Designing a minibinder against a DUF7053 domain-containing protein from Sordariomycetidae

Target sequence: MSFLNSTSTMEPHSQLPDGVNREQGVGMLQDNDFFLSCDPHLSKYEAKGEVSEPKLPDSVTAQGPTLSYEVTDELENIPKGIWGSTVVSTYEFTNIEHGVFSRVKSPLGVVIDTRWEIKENDGGKLDLVQAAEISCSTVLMSLVKGRCEAGWGKIHAKMLERLQNEANGGAA

Starting binder sequence: EPLTEEQEEEVMRELRKVYRSNLTVDFKLEVLDNSMEEFDLSDAALEEIEDMKEELREIKAAMQ

In silico complex, binder last:
């Protein structure tokens, strides 16, 4: 067995804005187009259809088919530069009772499995919960973790902004 | 933690994949630097990594 196979878990939480109900949060998480738009480096994406054998974790109870997207990110484009870095990843989404399960497969064998859920916290309010499991080579793990930490806050902010706008739109 | 010979060979195979990949030069250099700090590598492995870094620096200079 390869000793370089490495797994790391992270579970950031963000509290939903007041006035947002569970159905709004779940609906947002299950909106694949919106979910993909939260990627700050997104250049383009293409729906690839259903995955016939998704190999979902035992902890994931699917509420429908797994849908695949080919996603192109541009990590750096310098106007004067000769080269940018383009990364093509596969995003697979499977709806679950309180949100979405995503599997992101990136080059060099990086796989991030995430349960995105709306859960009630101890204070009776709703949280956006991201239970992520990162699998990749140990030589990449620190880079992948650093990128995730830098990027997840921005993704949460976009999701919370959408939910706040929905709450305000209902009031407006 | 000390590496076995097999473990070091695995590290070097993965670093060669990174080196040849579509990652930017700066990300490749960061992976190589982090690996030199994370793993207790032999002098031969460190020399190979320094050769990769030198070539990446030349590529970076030519791109500017």
């Amino acid at each position: 067995m390869s000793f370089l196979n490495s797994t790391s878990t992270m579970e950031p939480h963000s509290q939903l804005p007041d006035g947002v109900n569970r159905e709004q949060g779940v609906g947002m998480l299950q909106d694949n187009d919106f979910f993909l738009s939260c990627d700050p480096h997104l250049s383009k994406y293409e729906a690839k259809g259903e995955v016939s054998e998704p190999k979902l974790p035992d902890s994931v109870t699917a509420q429908g088919p797994t849908l695949s997207y080919e996603v192109t990110d541009e990590l750096e484009n310098i106007p004067k530069g000769i080269w940018g870095s383009t990364v093509v990843s596969t995003y697979e989404f499977t709806n679950i009772e309180h949100g979405v399960f995503s599997r992101v497969k990136s080059p060099l064998g990086v796989v991030i499995d995430t349960r995105w859920e709306i859960k009630e916290n101890d204070g009776g309010k709703l949280d956006l919960v991201q239970a992520a499991e990162i699998s990749c080579s140990t030589v990449l793990m620190s880079l992948v973790k650093g990128r995730c930490e830098a990027g997840w806050g921005k993704i949460h902010a976009k999701m919370l902004e959408r939910l706040q706008n929905e709450a305000n739109g209902g009031a407006a | 933690e000390p590496l076995t010979e097999e473990q070091e060979e695995e590290v070097m195979r993965e670093l060669r994949k990174v080196y040849r990949s579509n990652l930017t030069v700066d990300f490749k250099l960061e992976v190589l630097d982090n690996s030199m700090e994370e793993f207790d590598l032999s002098d031969a492995a460190l020399e190979e990594i320094e050769d990769m870094k030198e070539e990446l620096r030349e590529i970076k200079a030519a791109m500017q």

All structures and effects on binding described here were predicted by computer, and none was measured in a laboratory.

1. The starting binder was the reference for the swaps S21L and M63Y. Its loop residue Ser21 rested against the target's Leu108, while Met63 in helix 3 had no lasting contact with the target. The binder with both swaps was predicted to underperform the reference. Leu21 only grazed Leu108, Tyr63 stayed unengaged, and binder Val11 and Phe39 lost the target's Leu4 as contacts shifted elsewhere. The larger loop residue may have disturbed the fit.

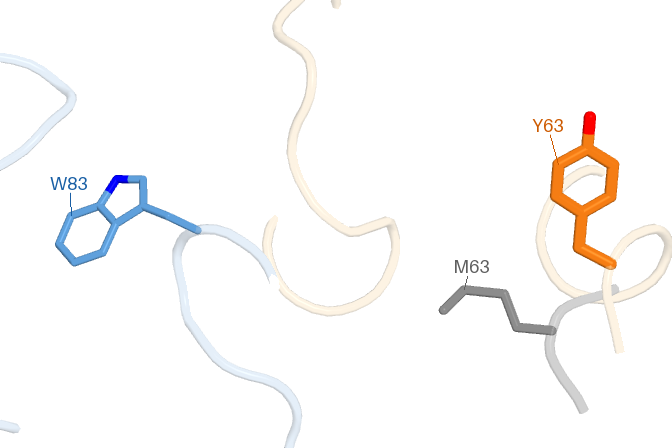
M63Y with target Trp83; close-ups show the old side chain in gray, the new one in orange and target residues in blue. Dashes in these pictures mark polar contacts in a single prediction; a bond that most other predictions lack is treated as absent in the text.

2. The swaps V11P and L23Y replaced Val11 in helix 1, which lay against the target's Phe3 and Leu4, and loop residue Leu23, which met its Leu108. Were the binder to take on both, the predicted result would be a large loss of binding. The variant could not be placed reliably on the target. Proline lacks the backbone NH that a helix needs, and tyrosine may have crowded the loop, so either could have been responsible.

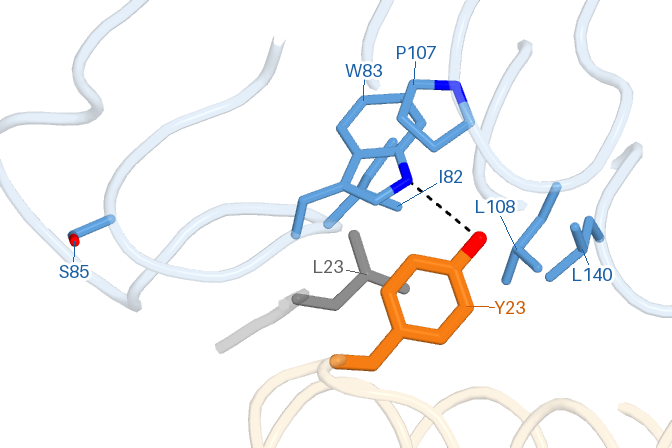
L23Y with target Ile82, Trp83, Ser85, Pro107, Leu108 and Leu140.

3. The swaps S35T and M63Q changed Ser35 in helix 2, which brushed the target's Val139, and the unengaged Met63. Predicted affinity improved over the reference, and this variant took its place. Thr35 still only brushed Val139, Gln63 found no partner, and binder Phe39 lost its contact with Val139. These contacts did not explain the gain.

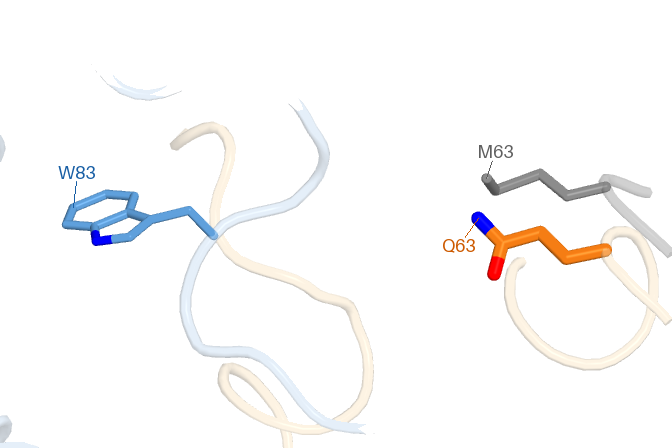
M63Q with target Trp83.

4. The swaps E10H and L15M both fell in helix 1. Glu10 hydrogen-bonded to the target's Ser2 and lay against Ser2, Phe3 and Leu4, whereas Leu15 had no consistent partner in this reference. The variant was predicted to underperform the reference by a wide margin. Met15 reached the target's Val139, but His10 retained only Leu4. Losing the hydrogen bond and part of the hold on the target's N-terminus probably outweighed the new contact.

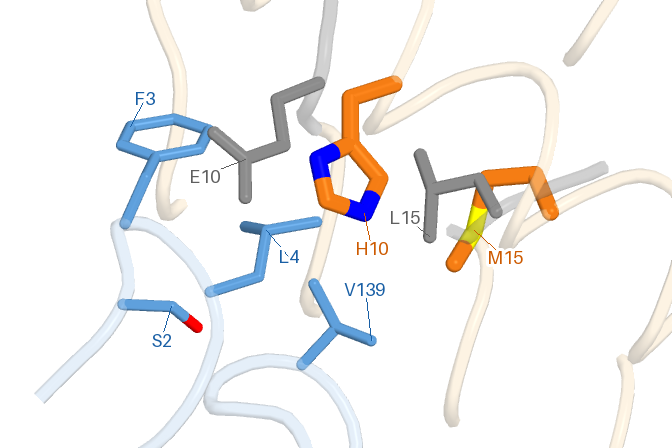
E10H and L15M with target Ser2, Phe3, Leu4 and Val139.

5. The swaps E10T and L23W replaced Glu10, the partner of the target's Ser2, and Leu23, now nestled among its Ile82, Trp83 and Leu108. Adopting them would bring a large predicted loss of binding. Thr10 touched only Leu4, while Trp23 met the target's Val87, Pro107 and Leu108. Binder Asn22 and Thr24 lost hydrogen bonds to the target backbone at Gly81, Gly84 and Thr86. The bulky indole may have pried the loop away while the shorter threonine weakened a second site.

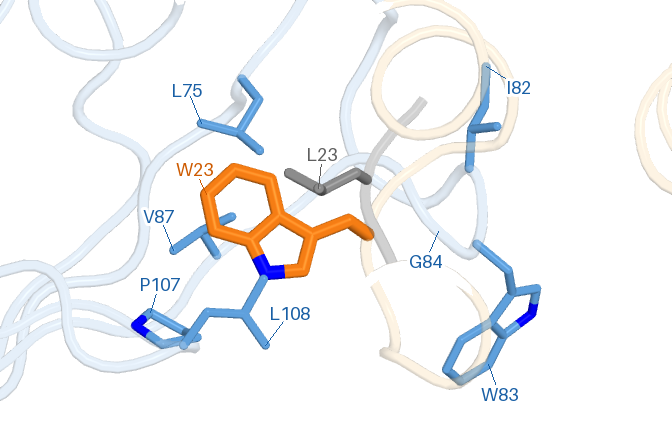
L23W with target Leu75, Ile82, Trp83, Gly84, Val87, Pro107 and Leu108.

6. This variant combined V11L, L15A and E30D. Val11 contacted the target's Phe3 and Leu4, Leu15 had no regular partner, and Glu30 in helix 2 touched the target's Leu143 and formed a salt bridge with Arg147. Predicted affinity declined from the reference. Asp30 preserved both interactions and Ala15 stayed clear of the target, but Leu11 lost Phe3. Compact valine may have fitted better there, although alanine could also have weakened the binder's own packing.

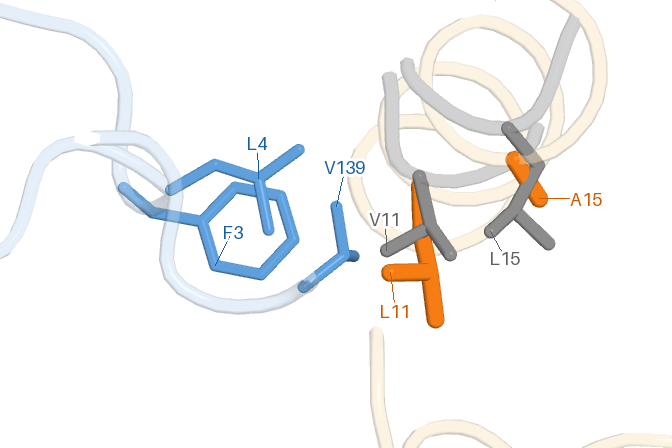
V11L and L15A with target Phe3, Leu4 and Val139.

7. The swaps N22I, T24F and F39I all fell in binder loops. Asn22 hydrogen-bonded to the target backbone at Gly84 and Thr86, and Thr24 at Gly81 and Ile82; both touched Trp83, while Phe39 met the target's Leu4. The variant was predicted to bind far less well than the reference. Ile22 merely skimmed Gly84, Phe24 turned to the target's Leu75 and Ile78, and Ile39 grazed its Val139. The hydrophobic replacements apparently could not compensate for the lost hydrogen bonds.

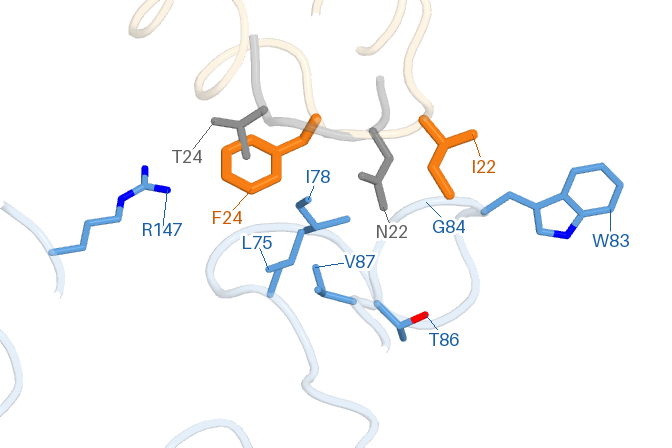
T24F and N22I with target Leu75, Ile78, Trp83, Gly84, Thr86, Val87 and Arg147.

8. The swaps L23M and F27S changed Leu23, which sat among the target's Ile82, Trp83 and Leu108, and Phe27 in helix 2, which leaned on its Ile82, Leu143 and Arg147. Taking on the pair would bring a predicted improvement in binding, and the variant became the reference. Met23 kept leucine's partners and added the target's Leu140. Ser27 gave up Arg147 but hydrogen-bonded to the backbone of Gly81. Methionine's flexible reach and serine's small polar side chain plausibly both helped, though their contributions were not separated.

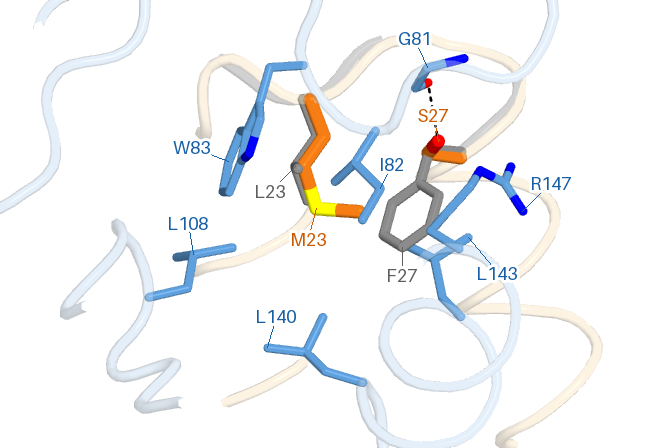
L23M and F27S with target Gly81, Ile82, Trp83, Leu108, Leu140, Leu143 and Arg147.

9. The swaps E10Y and S27M replaced two hydrogen-bonding residues: Glu10, paired with the target's Ser2, and Ser27, paired with its Gly81 backbone. Predicted affinity fell far below the reference. Tyr10 touched Phe3 and bonded to the backbone of Leu4, but left Ser2, and binder Val11 and Glu14 lost Leu4. Met27 lay against the target's Leu143 and Arg147, without Gly81 or Ile82. The larger side chains probably unsettled both sites.

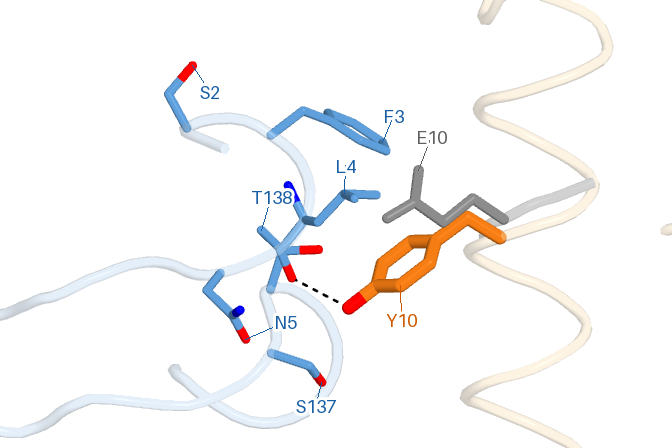
E10Y with target Ser2, Phe3, Leu4, Asn5, Ser137 and Thr138.

10. The swaps M23R and D26V changed Met23, surrounded by the target's Ile82, Trp83, Leu108 and Leu140, and Asp26 in helix 2, which skimmed its Pro79. The binder carrying them was predicted to underperform the reference severely. It docked differently, with Arg23 just reaching the target's Thr138 and Val26 unengaged. Burying a charge among hydrophobic residues is costly, which may have driven the move.

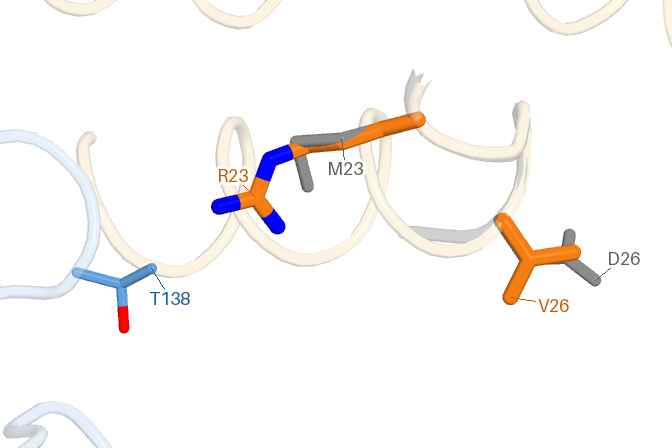
M23R and D26V with target Thr138, the old binder laid onto the new pose.

11. The swaps E14T and M23G altered Glu14 in helix 1, which touched the target's Leu4, and Met23 in its hydrophobic pocket. Were the binder to accept both, a large loss of binding would be expected. Thr14 kept Leu4, but Gly23 only skirted the target's Gly81 to Gly84, and binder Thr24 lost its hold on Ile82 and Trp83. Glycine probably left the pocket empty and loosened the loop.

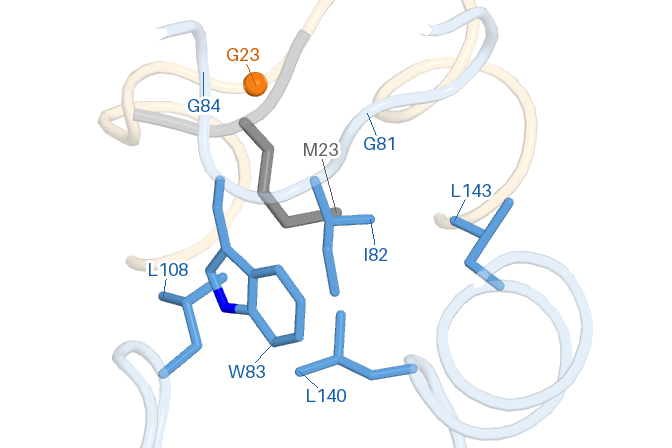
M23G with target Gly81, Ile82, Trp83, Gly84, Leu108, Leu140 and Leu143.

12. This variant combined V11L, L15Q and E30R. Val11 met the target's Phe3 and Leu4, Leu15 now met its Val139, and Glu30 touched its Leu143 and paired with Arg147. Predicted affinity declined steeply from the reference. No dependable binding arrangement emerged. Arg30 would have put a positive charge beside Arg147, and Gln15 a polar group beside Val139, either of which could have hurt.

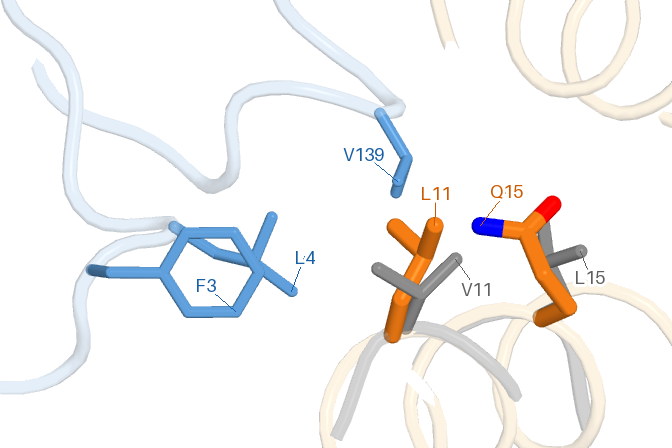
V11L and L15Q with target Phe3, Leu4 and Val139, the variant laid onto the earlier design's pose.

13. The swaps V18I and M23R changed Val18 in helix 1 and loop residue Met23, which shared the target's Leu140 as a partner. The variant was predicted to fall far short of the reference. The binder again shifted position, leaving Ile18 against the target's Val139 and Arg23 at the fringe of Thr138. The resemblance to variant 10 implicated arginine, their common swap.

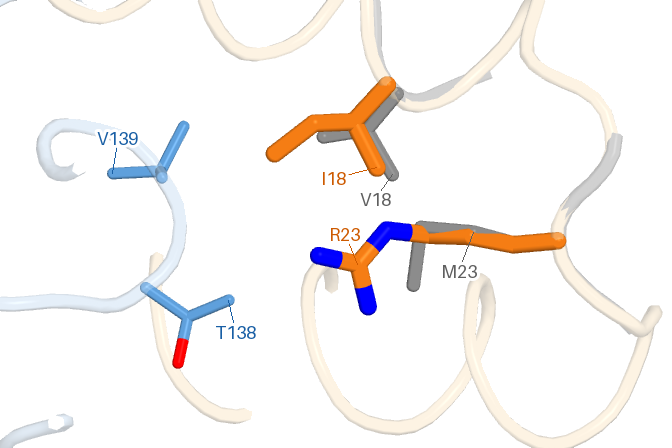
M23R and V18I with target Thr138 and Val139, the old binder laid onto the new pose.

14. This variant combined R13K, E38L and E55Y. Arg13 in helix 1 and Glu55 in helix 3 made no lasting target contacts, while Glu38 in helix 2 lay against the target's Thr138. Adopting all three would give a predicted improvement in binding, and they were carried forward. Leu38 kept Thr138, Lys13 and Tyr55 stayed unengaged, and binder Glu10 lost the target's Leu4. Leucine may have suited threonine's methyl group better than glutamate did, but the contacts offered no clear explanation.

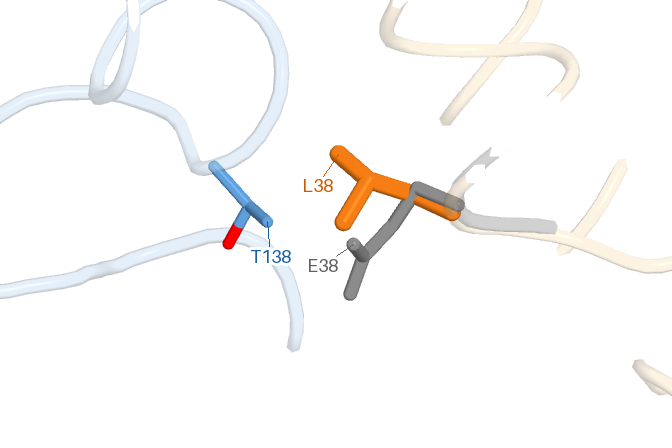
E38L with target Thr138.

15. The swaps E10D and L15F changed Glu10, which bonded to the target's Ser2 and touched Phe3, and Leu15, which rested on its Val139. Predicted affinity dropped far below the reference. Phe15 retained Val139, but Asp10 only brushed Phe3 and Leu4. Aspartate kept the charge yet, being one carbon shorter, probably could not reach Ser2; the bulk of phenylalanine may also have mattered.

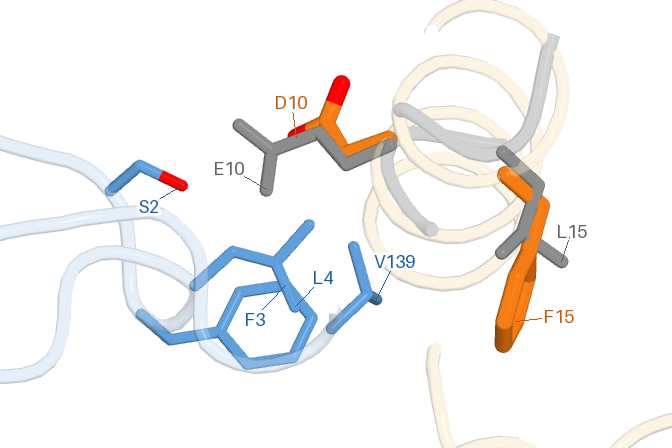
E10D and L15F with target Ser2, Phe3, Leu4 and Val139.

16. The swaps Q7F and S27Y replaced Gln7 in helix 1, which lay against the target's Phe3, and Ser27, now bonded to its backbone at both Gly81 and Ile82. The variant was predicted to underperform the reference greatly. Its placement on the target was uncertain. Tyrosine's distant hydroxyl was unlikely to reproduce serine's bonds, though Phe7 could have shared responsibility.

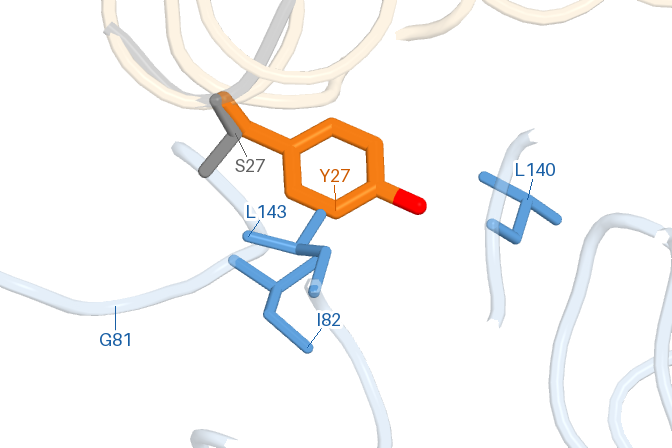
S27Y with target Gly81, Ile82, Leu140 and Leu143, the variant laid onto the earlier design's pose.

17. The swaps M23R and V31P changed the pocket residue Met23 and Val31 in helix 2, which contacted the target's Val139 and Leu143. Were the binder to take on both, the computed result would be a large loss of binding. No trustworthy complex was obtained. Arginine probably again conflicted with the hydrophobic pocket, and proline may have distorted the helix.

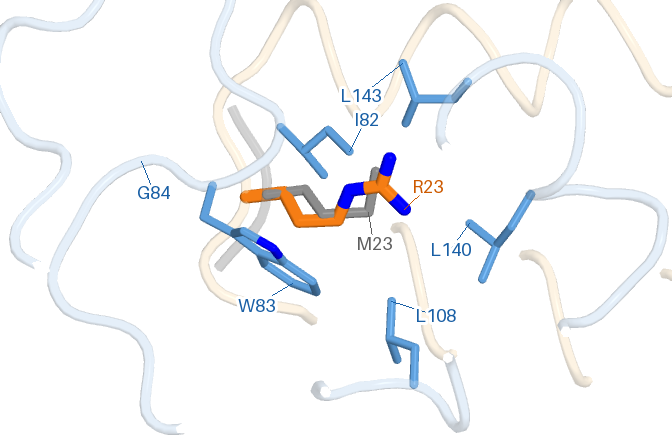
M23R with target Ile82, Trp83, Gly84, Leu108, Leu140 and Leu143, the variant laid onto the earlier design's pose.

18. This variant combined E10D, L15F and K17A. Glu10 held the target's Ser2 and Phe3, Leu15 met its Val139, and Lys17 in helix 1 grazed its Leu108. Predicted affinity declined sharply from the reference. Asp10 only skimmed the target's Leu4, while Phe15 and Ala17 kept their predecessors' contacts. As in variant 15, the missing bond to Ser2 was a likely cause.

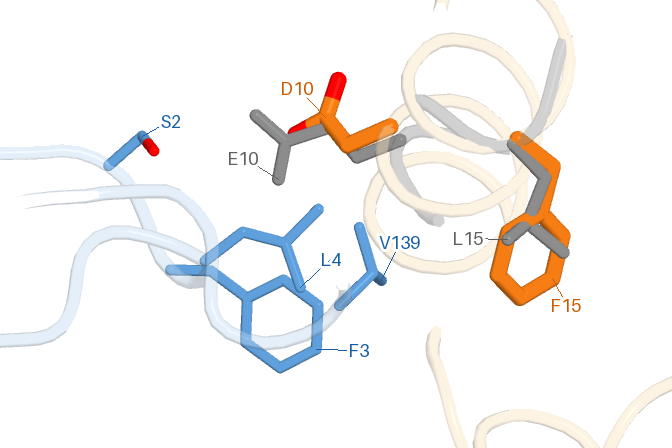
E10D and L15F with target Ser2, Phe3, Leu4 and Val139.

19. The swaps E14D and T35V changed Glu14, which touched the target's Leu4 and Val139, and Thr35, which brushed Val139. The variant was predicted to roughly match the reference, which was retained. Asp14 kept both partners and added a hydrogen bond to the target's Ser137, while Val35 sat more firmly against Val139. The extra contacts brought no evident gain, perhaps because aspartate and valine both favor helices only weakly.

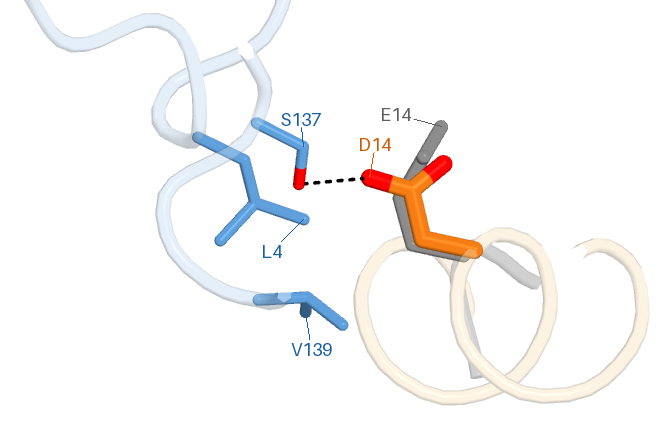
E14D with target Leu4, Ser137 and Val139.

The best design was variant 14, which carried R13K, L23M, F27S, S35T, E38L, E55Y and M63Q. It was predicted to bind far better than the starting binder, with a confidently modelled interface.

Final binder sequence: EPLTEEQEEEVMKELRKVYRSNMTVDSKLEVLDNTMELFDLSDAALEEIEDMKEYLREIKAAQQ

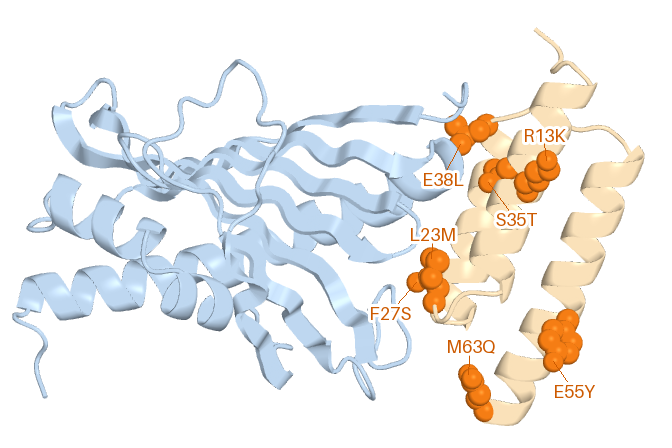
The final complex, with the target in pale blue, the binder in pale orange and side chains that differ from the start as orange spheres.

Because swaps always came in groups, preferences at single positions remained inferences. The predictions favored a flexible hydrophobic side chain at binder position 23, with methionine reaching the target's Ile82, Trp83, Leu108 and Leu140. Around it they favored small polar residues, Asn22, Thr24 and Ser27, hydrogen-bonded to the target backbone between Gly81 and Thr86.

At the target's N-terminus, they favored glutamate at binder position 10, long enough to bond to Ser2, with Val11 and Phe39 covering Phe3 and Leu4. Along the target helix from Thr138 to Leu143, they favored modest aliphatic side chains, namely the binder's Leu15, Val18, Val31 and Leu38. An acidic residue at binder position 30 complemented the target's Arg147.

The predictions argued against arginine, glycine or large aromatics at binder position 23, hydrophobic replacements at 22 and 24, and bulky ones for Ser27. They also disfavored every tested replacement of Glu10, a positive charge at 30, and proline in the contacting helices.